The target was a pentapeptide repeat-containing protein from Parasedimentitalea marina.

Target sequence: MTGADALKVESGAAVTLADIHFEGSGAALSLESAEVSCADQALVLGSNLTALAHLRGHARLLAEDCTFSLGLGVAWNTGALDLSGFCHAALTGASFTGDTAGCTGPRYALAQNAILDSGGAGSSSLPGTLAGTTESGGQYL

Starting minibinder sequence: PPPPKLTVPDPDGNEWVLFLPDDPSDLTLRVTKNGRDATDTADLEPDPDDPTTQIFHPGGSGRRVRINLAKNRPAQ

A model of the two together, with the target as the first chain:
């Protein structure tokens, strides 16, 4: 958890975001007991990010039908999505573009009954070089 | 391209919109409440641990949105 995250949403806040490009180190999104929505958005993920999203504490990410354009050589620390603590991320209809071939690291990490819903797109739909992980009731759907 | 924005409800049902700056050296947010300029009245404070981050409390509530103004840019 080094470096400041681009957007951190906490303590019951809900945010709908639009027209945004995430740069810098850390995670693009960090949610703790909070919600972020971004349906039908084209989002850009800069090269130095180490995660698309970290979710903790009953957080929810609604990112359906989004396109994520990766910068060169993005490298996930623990996963493109790292969910723990009864969190839910909906990525149904998501697509990844840009430098997906250069993207490294684990595709996801899901723990403590967290759910990542890909809409049945398969575990390799997220960019990365290492298989995603599940533990403690985490589910990839 | 439209400016990056965050739409944030508060506990009373008001709609706050935070418009992020186009220039990463600009640490100023423009804020509306229910469509009206509220930049001077929004509960914004700098993060004491990160001078590029602003903390927004919608409606003065305990809810928090931490926005790194150098890391959130217009989509290209």
């Amino acid at each position: 958890m080094t470096g400041a995250d681009a957007l951190k949403v906490e303590s019951g806040a809900a945010v709908t975001l639009a027209d945004i490009h995430f740069e810098g180190s850390g995670a693009a999104l960090s949610l703790e007991s909070a919600e972020v929505s971004c349906a039908d958005q084209a989002l850009v993920l800069g090269s130095n990010l180490t995660a698309l999203a970290h979710l903790r504490g009953h957080a929810r990410l609604l990112a359906e039908d989004c396109t994520f354009s990766l910068g060169l050589g993005v490298a996930w620390n623990t996963g493109a999505l790292d969910l723990s603590g009864f969190c839910h991320a909906a990525l149904t209809g998501a697509s990844f573009t840009g430098d997906t071939a250069g993207c490294t690291g684990p595709r996801y990490a899901l723990a403590q009954n967290a759910i990542l819903d890909s809409g049945g797109a398969g575990s390799s739909s997220l960019p990365g070089t290492l298989a995603g992980t599940t533990e403690s009731g985490g589910q990839y759907l | 391209p439209p400016p990056p924005k965050l739409t944030v409800p508060d506990p009373d049902g008001n709609e706050w919109v935070l418009f992020l700056p186009d220039d990463p050296s600009d640490l100023t947010l423009r804020v509306t409440k229910n469509g009206r300029d509220a930049t001077d009245t929004a509960d914004l404070e700098p993060d004491p641990d990160d001078p590029t981050t602003q903390i927004f409390h919608p409606g003065g509530s305990g809810r928090r949105v931490r926005i790194n103004l150098a890391k959130n840019r217009p989509a290209q």

All structures and binding outcomes here were computed, not measured.

The first trial changed the binder's Arg63 to Thr and Ala75 to Phe, and predicted binding was much weaker. Both loop residues kept their contacts, with Thr63 also reaching target Ser11 and Phe75 target Val44. Binder Leu20 replaced Pro4 against target Ile20. These shifts did not explain so large a drop.

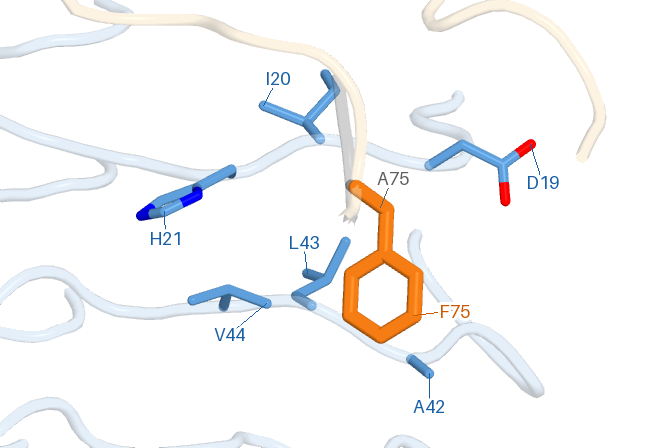
Ala75 to Phe near target Asp19, Ile20 and Val44, with the old side chain gray, the new one orange and target residues blue. Here and below, any dashes link polar atoms that lie close in one sampled model; only those that persist from model to model count as bonds in the text.

Pro4 to Met with Arg64 to His was strongly disfavored by the calculation. Pro4 had rested against target Ile20, while Arg64 had formed a salt bridge with target Glu10 and a hydrogen bond to Ser11. Histidine is shorter and mostly uncharged, but the variant could not be placed reliably, so the cause remained open.

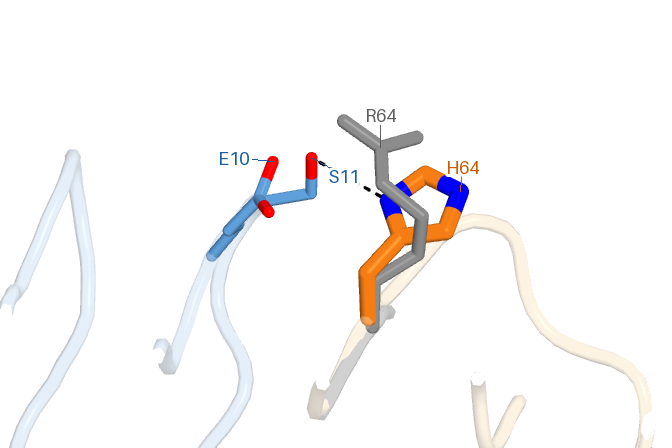
Arg64 to His beside target Glu10 and Ser11.

With Arg63 to Leu and Pro74 to Tyr, the binder was predicted to bind far more weakly. Arg63 had lain against target Gly12 and Ala13, and Pro74 had only grazed target Asp19 and His21. No trustworthy complex emerged to show which edit mattered.

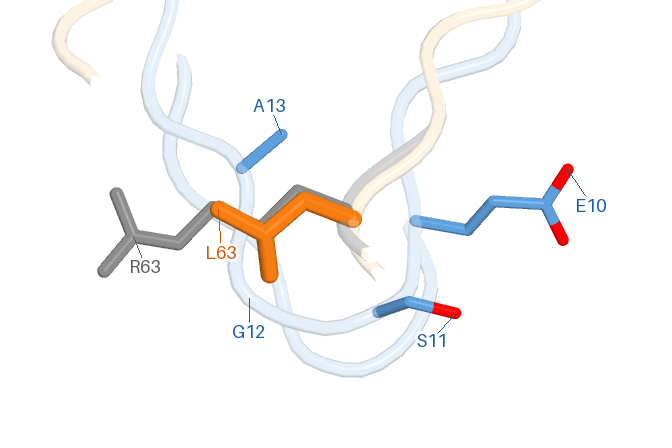
Arg63 to Leu beside target Gly12 and Ala13.

Pro4 to Arg and Lys5 to Pro made predicted binding stronger. Arg4 gave up the contact with target Ile20 and only brushed Ala18, while Pro5 kept the backbone hydrogen bond to that alanine. Binder Pro2 and Leu6 also lost contacts, so the gain had no obvious source, though proline may have stiffened the loop just before the first strand. This variant became the parent.

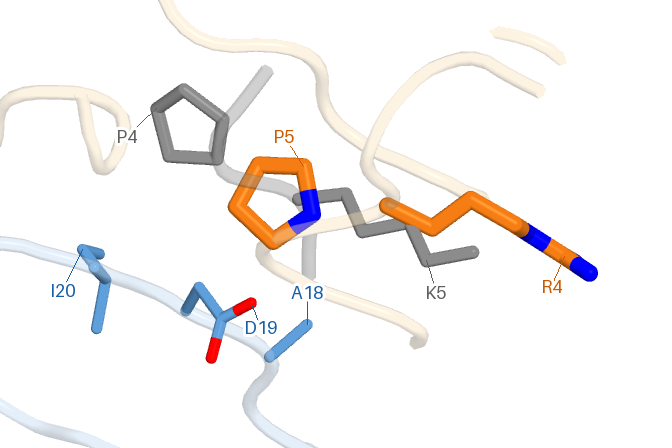
Pro4 to Arg and Lys5 to Pro near target Ala18, Asp19 and Ile20.

The calculation disfavored Arg63 to Ala combined with Arg64 to Gln. Ala63 gained a backbone hydrogen bond to target Ser11 but left Gly12. Neutral Gln64 kept the backbone pairing with target Glu10 but lost the salt bridge and the bond to Ser11, and binder Arg66 drew back from Glu10. Removing both arginines near this acidic residue may have contributed.

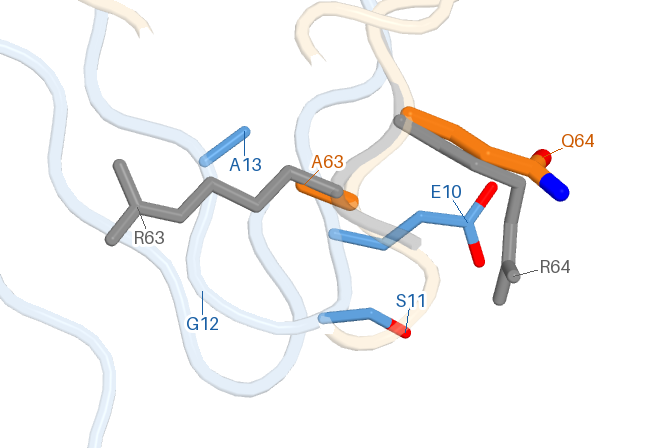
Arg63 to Ala and Arg64 to Gln beside target Glu10 through Ala13.

Predicted binding was weaker after Asn72 to Lys and Arg73 to Asp. In this late strand, Asn72 had hydrogen-bonded to the backbone of target Ala6, and Arg73 had paired with the backbone of target His21. Both bonds disappeared, as did several contacts of binder Lys71. Lysine may have fitted poorly, or aspartate may have been repelled by target Glu23.

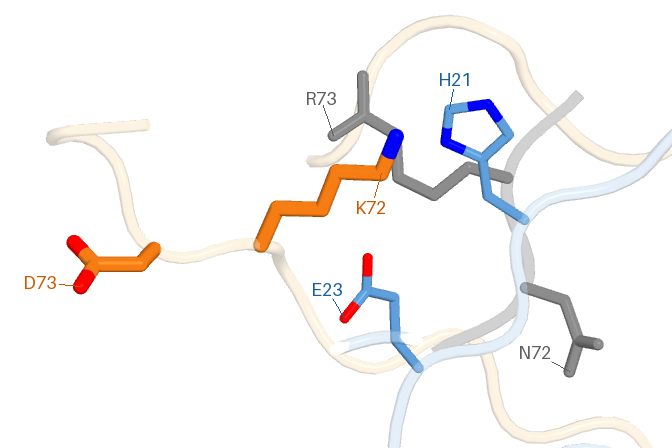
Asn72 to Lys and Arg73 to Asp near target His21 and Glu23, with the old binder superposed on the new pose.

Thr7 to Tyr with Arg63 to Leu also weakened predicted binding. Tyr7 preserved the first strand's backbone bond to target Thr16 and added contact with that residue. Leu63 met target Gly12 and Ala13 just as arginine had. The contacts offered no explanation.

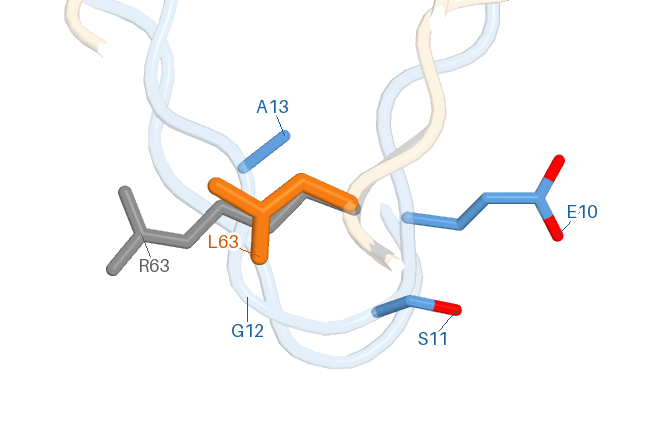
Arg63 to Leu next to target Ser11, Gly12 and Ala13.

A variant carrying Arg4 to Pro and Arg63 to Tyr was predicted to bind more weakly. The restored Pro4 lay against target Ala18 and Asp19, Tyr63 retained target Gly12 and Ala13, and binder Leu6 regained target Leu17. Added contact again brought no predicted benefit.

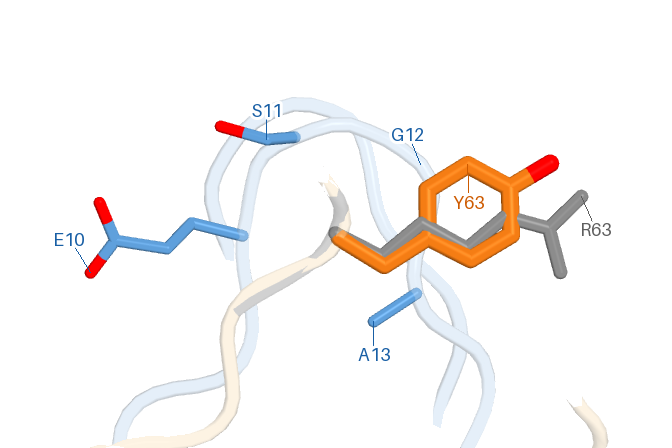
Arg63 to Tyr beside target Gly12 and Ala13.

Arg4 to Ala and Arg73 to Phe left predicted binding about the same, and the parent was retained. Position 4 stayed at the fringe of the interface. Phe73 kept the backbone bond to target His21 and leaned against His21 and Glu23, although binder Lys71 lost its bond to target Ser25. Neither arginine appeared essential.

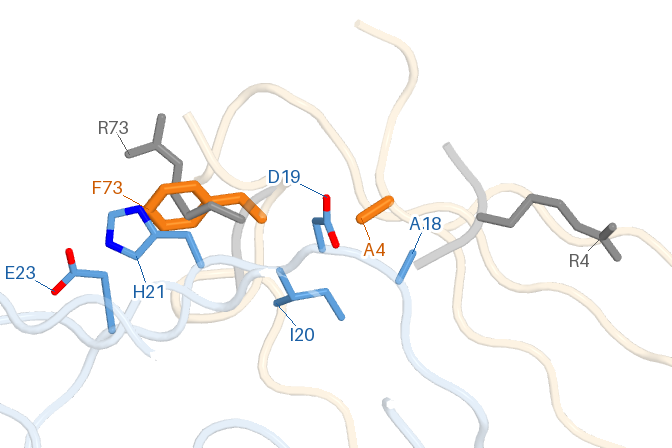
Arg4 to Ala and Arg73 to Phe near target Ala18, Asp19, His21 and Glu23.

The calculation was roughly indifferent to Arg64 to Lys with Ala75 to Tyr, so neither was kept. Lys64 preserved the charge and backbone pairing but lost the salt bridge to target Glu10 and the bond to Ser11. Tyr75 traded its backbone bond to target Asp19 for contact with Ile20, Ala42 and Val44. Gains and losses may have cancelled.

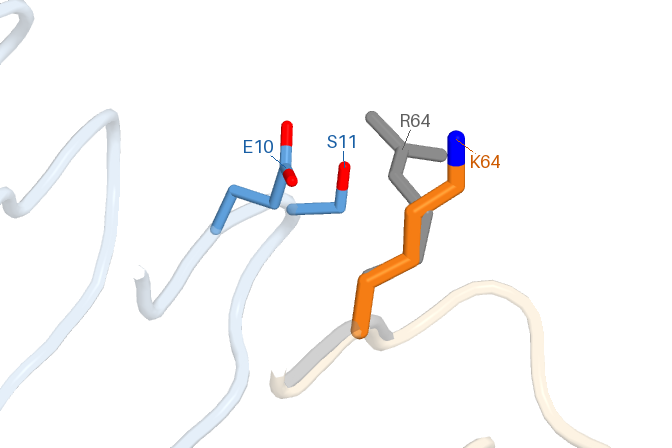
Arg64 to Lys beside target Glu10 and Ser11.

Changing Asn68 to Trp and Gln76 to Ser gave weaker predicted binding. Trp68 remained paired with target Ala6 and spread onto Ala4 and Gly24, while position 76 stayed clear of the target. Binder Lys71 and Ala75 lost hydrogen bonds to target Ser25 and Asp19, respectively, suggesting that the bulky ring had disturbed the binder's tail.

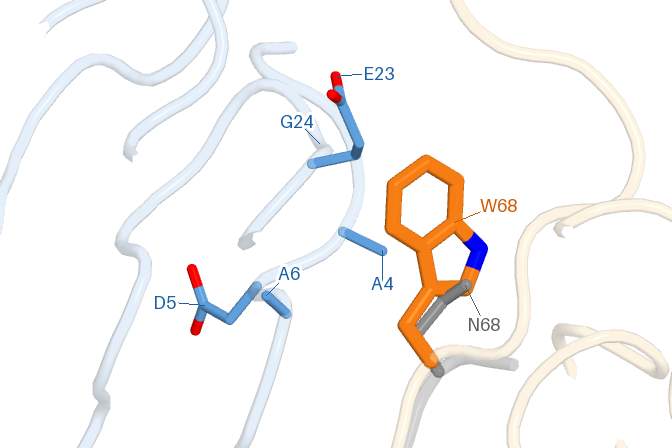
Asn68 to Trp near target Ala4, Ala6 and Gly24.

Ile67 to Leu and Lys71 to Val produced little change in predicted binding and were not carried forward. Leu67 sat more fully against target Leu7. Val71 lost lysine's hydrogen bonds to the backbones of target Ala4 and Ser25 but stayed paired with Glu23. Better hydrophobic contact may have offset the missing bonds.

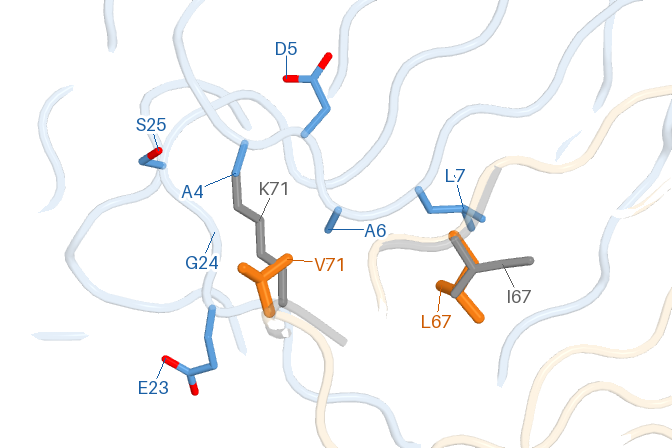
Ile67 to Leu and Lys71 to Val near target Ala4, Leu7, Glu23 and Ser25.

For Arg64 to Gln with Val65 to Gln, predicted binding was far weaker, and the model found no dependable binding position. Val65 had lain against target Val15. Since Gln64 had earlier been compatible with a defined complex, a polar side chain at this hydrophobic contact was the likelier culprit.

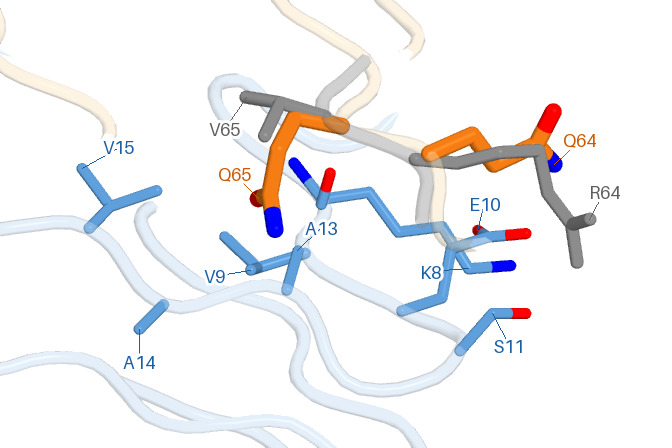
Arg64 to Gln and Val65 to Gln near target Glu10 and Val15, with the variant superposed on the earlier design's pose.

Arg63 to Tyr together with Arg64 to Lys was disfavored. Tyr63 kept target Gly12 and Ala13, while Lys64 again lacked the Glu10 salt bridge and Ser11 bond. Every replacement of Arg63 had now accompanied weaker predicted binding, hinting at a role for its charge, although it was never edited alone.

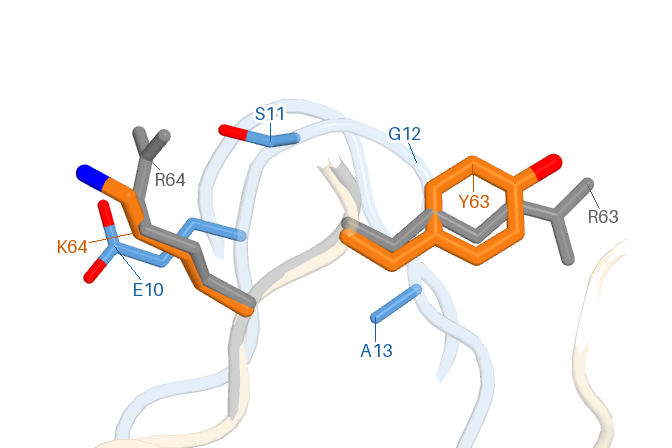
Arg63 to Tyr and Arg64 to Lys beside target Glu10 through Ala13.

With Gly62 to Asp and Ala75 to Leu, the binder was predicted to bind more tightly. Asp62, like glycine, only skimmed target Ser11. Leu75 kept the backbone bond to target Asp19 and extended onto hydrophobic Ile20 and Val44, a combination neither aromatic replacement had achieved. That plausibly explained the gain, though the edits were not separated. Both entered the parent.

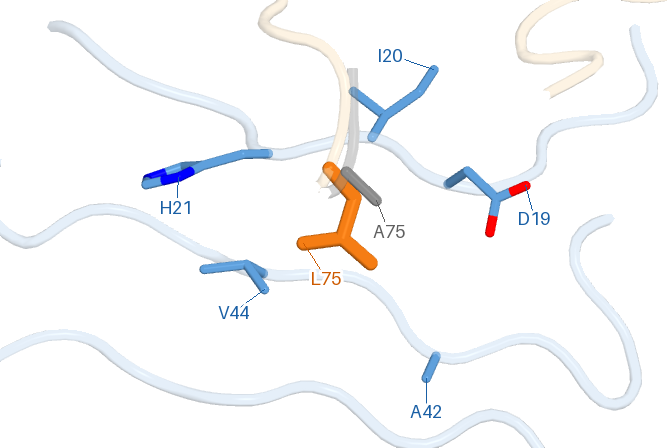
Ala75 to Leu near target Asp19, Ile20 and Val44.

Leu6 to Gln with Arg73 to Leu was heavily disfavored. Leu6 had nestled among target Leu7, Val15 and Ile20, whereas polar Gln6 turned toward Leu17 and hydrogen-bonded to Ala18. Binder Pro5 and Val8 also lost their target contacts. Leu73 kept its backbone bond to target His21, as the tolerated Phe73 had, so abandoning the hydrophobic patch was the more probable cause.

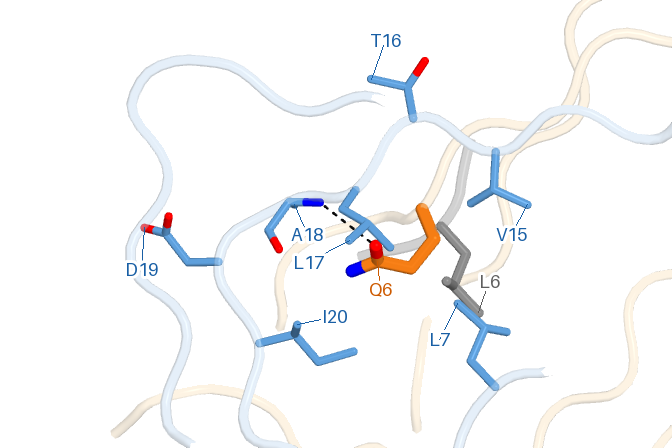
Leu6 to Gln among target Leu7, Val15, Leu17, Ala18 and Ile20.

The best design carried Pro4 to Arg, Lys5 to Pro, Gly62 to Asp and Ala75 to Leu, and was predicted to bind far more tightly than the start.

Final sequence: PPPRPLTVPDPDGNEWVLFLPDDPSDLTLRVTKNGRDATDTADLEPDPDDPTTQIFHPGGSDRRVRINLAKNRPLQ

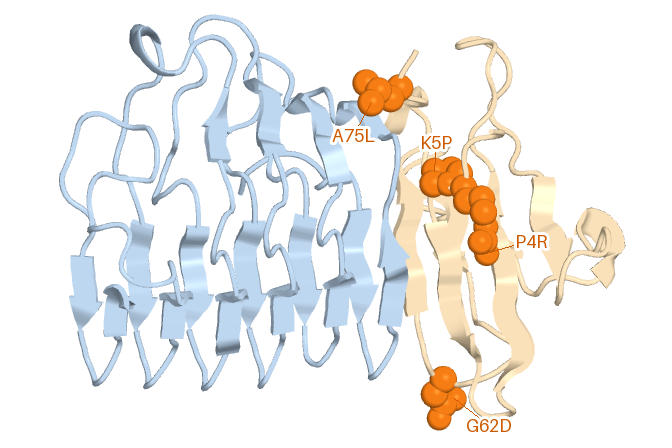
The final complex, with the target pale blue, the binder pale orange and side chains that differ from the start as orange spheres.

Against this target, the predictions favored backbone pairing along exposed strand edges: binder positions 5 and 7 with target Ala18 and Thr16; 64, 66 and 68 with Glu10, Lys8 and Ala6; and 71, 73 and 75 with Glu23, His21 and Asp19. They favored aliphatic side chains at binder positions 6, 65, 67 and 75, covering target Leu7, Val15, Ile20 and Val44. The best design also had Pro5, arginines at 63, 64 and 66 near target Glu10, and Asn72 bonded to the backbone of target Ala6.

Binder positions 4, 71 and 73 appeared more tolerant. Because edits came in pairs, the cautions remained inferences: the calculation disfavored variants with polar residues at 6 or 65, tryptophan at 68, Lys72 together with Asp73, or any tested replacement of Arg63.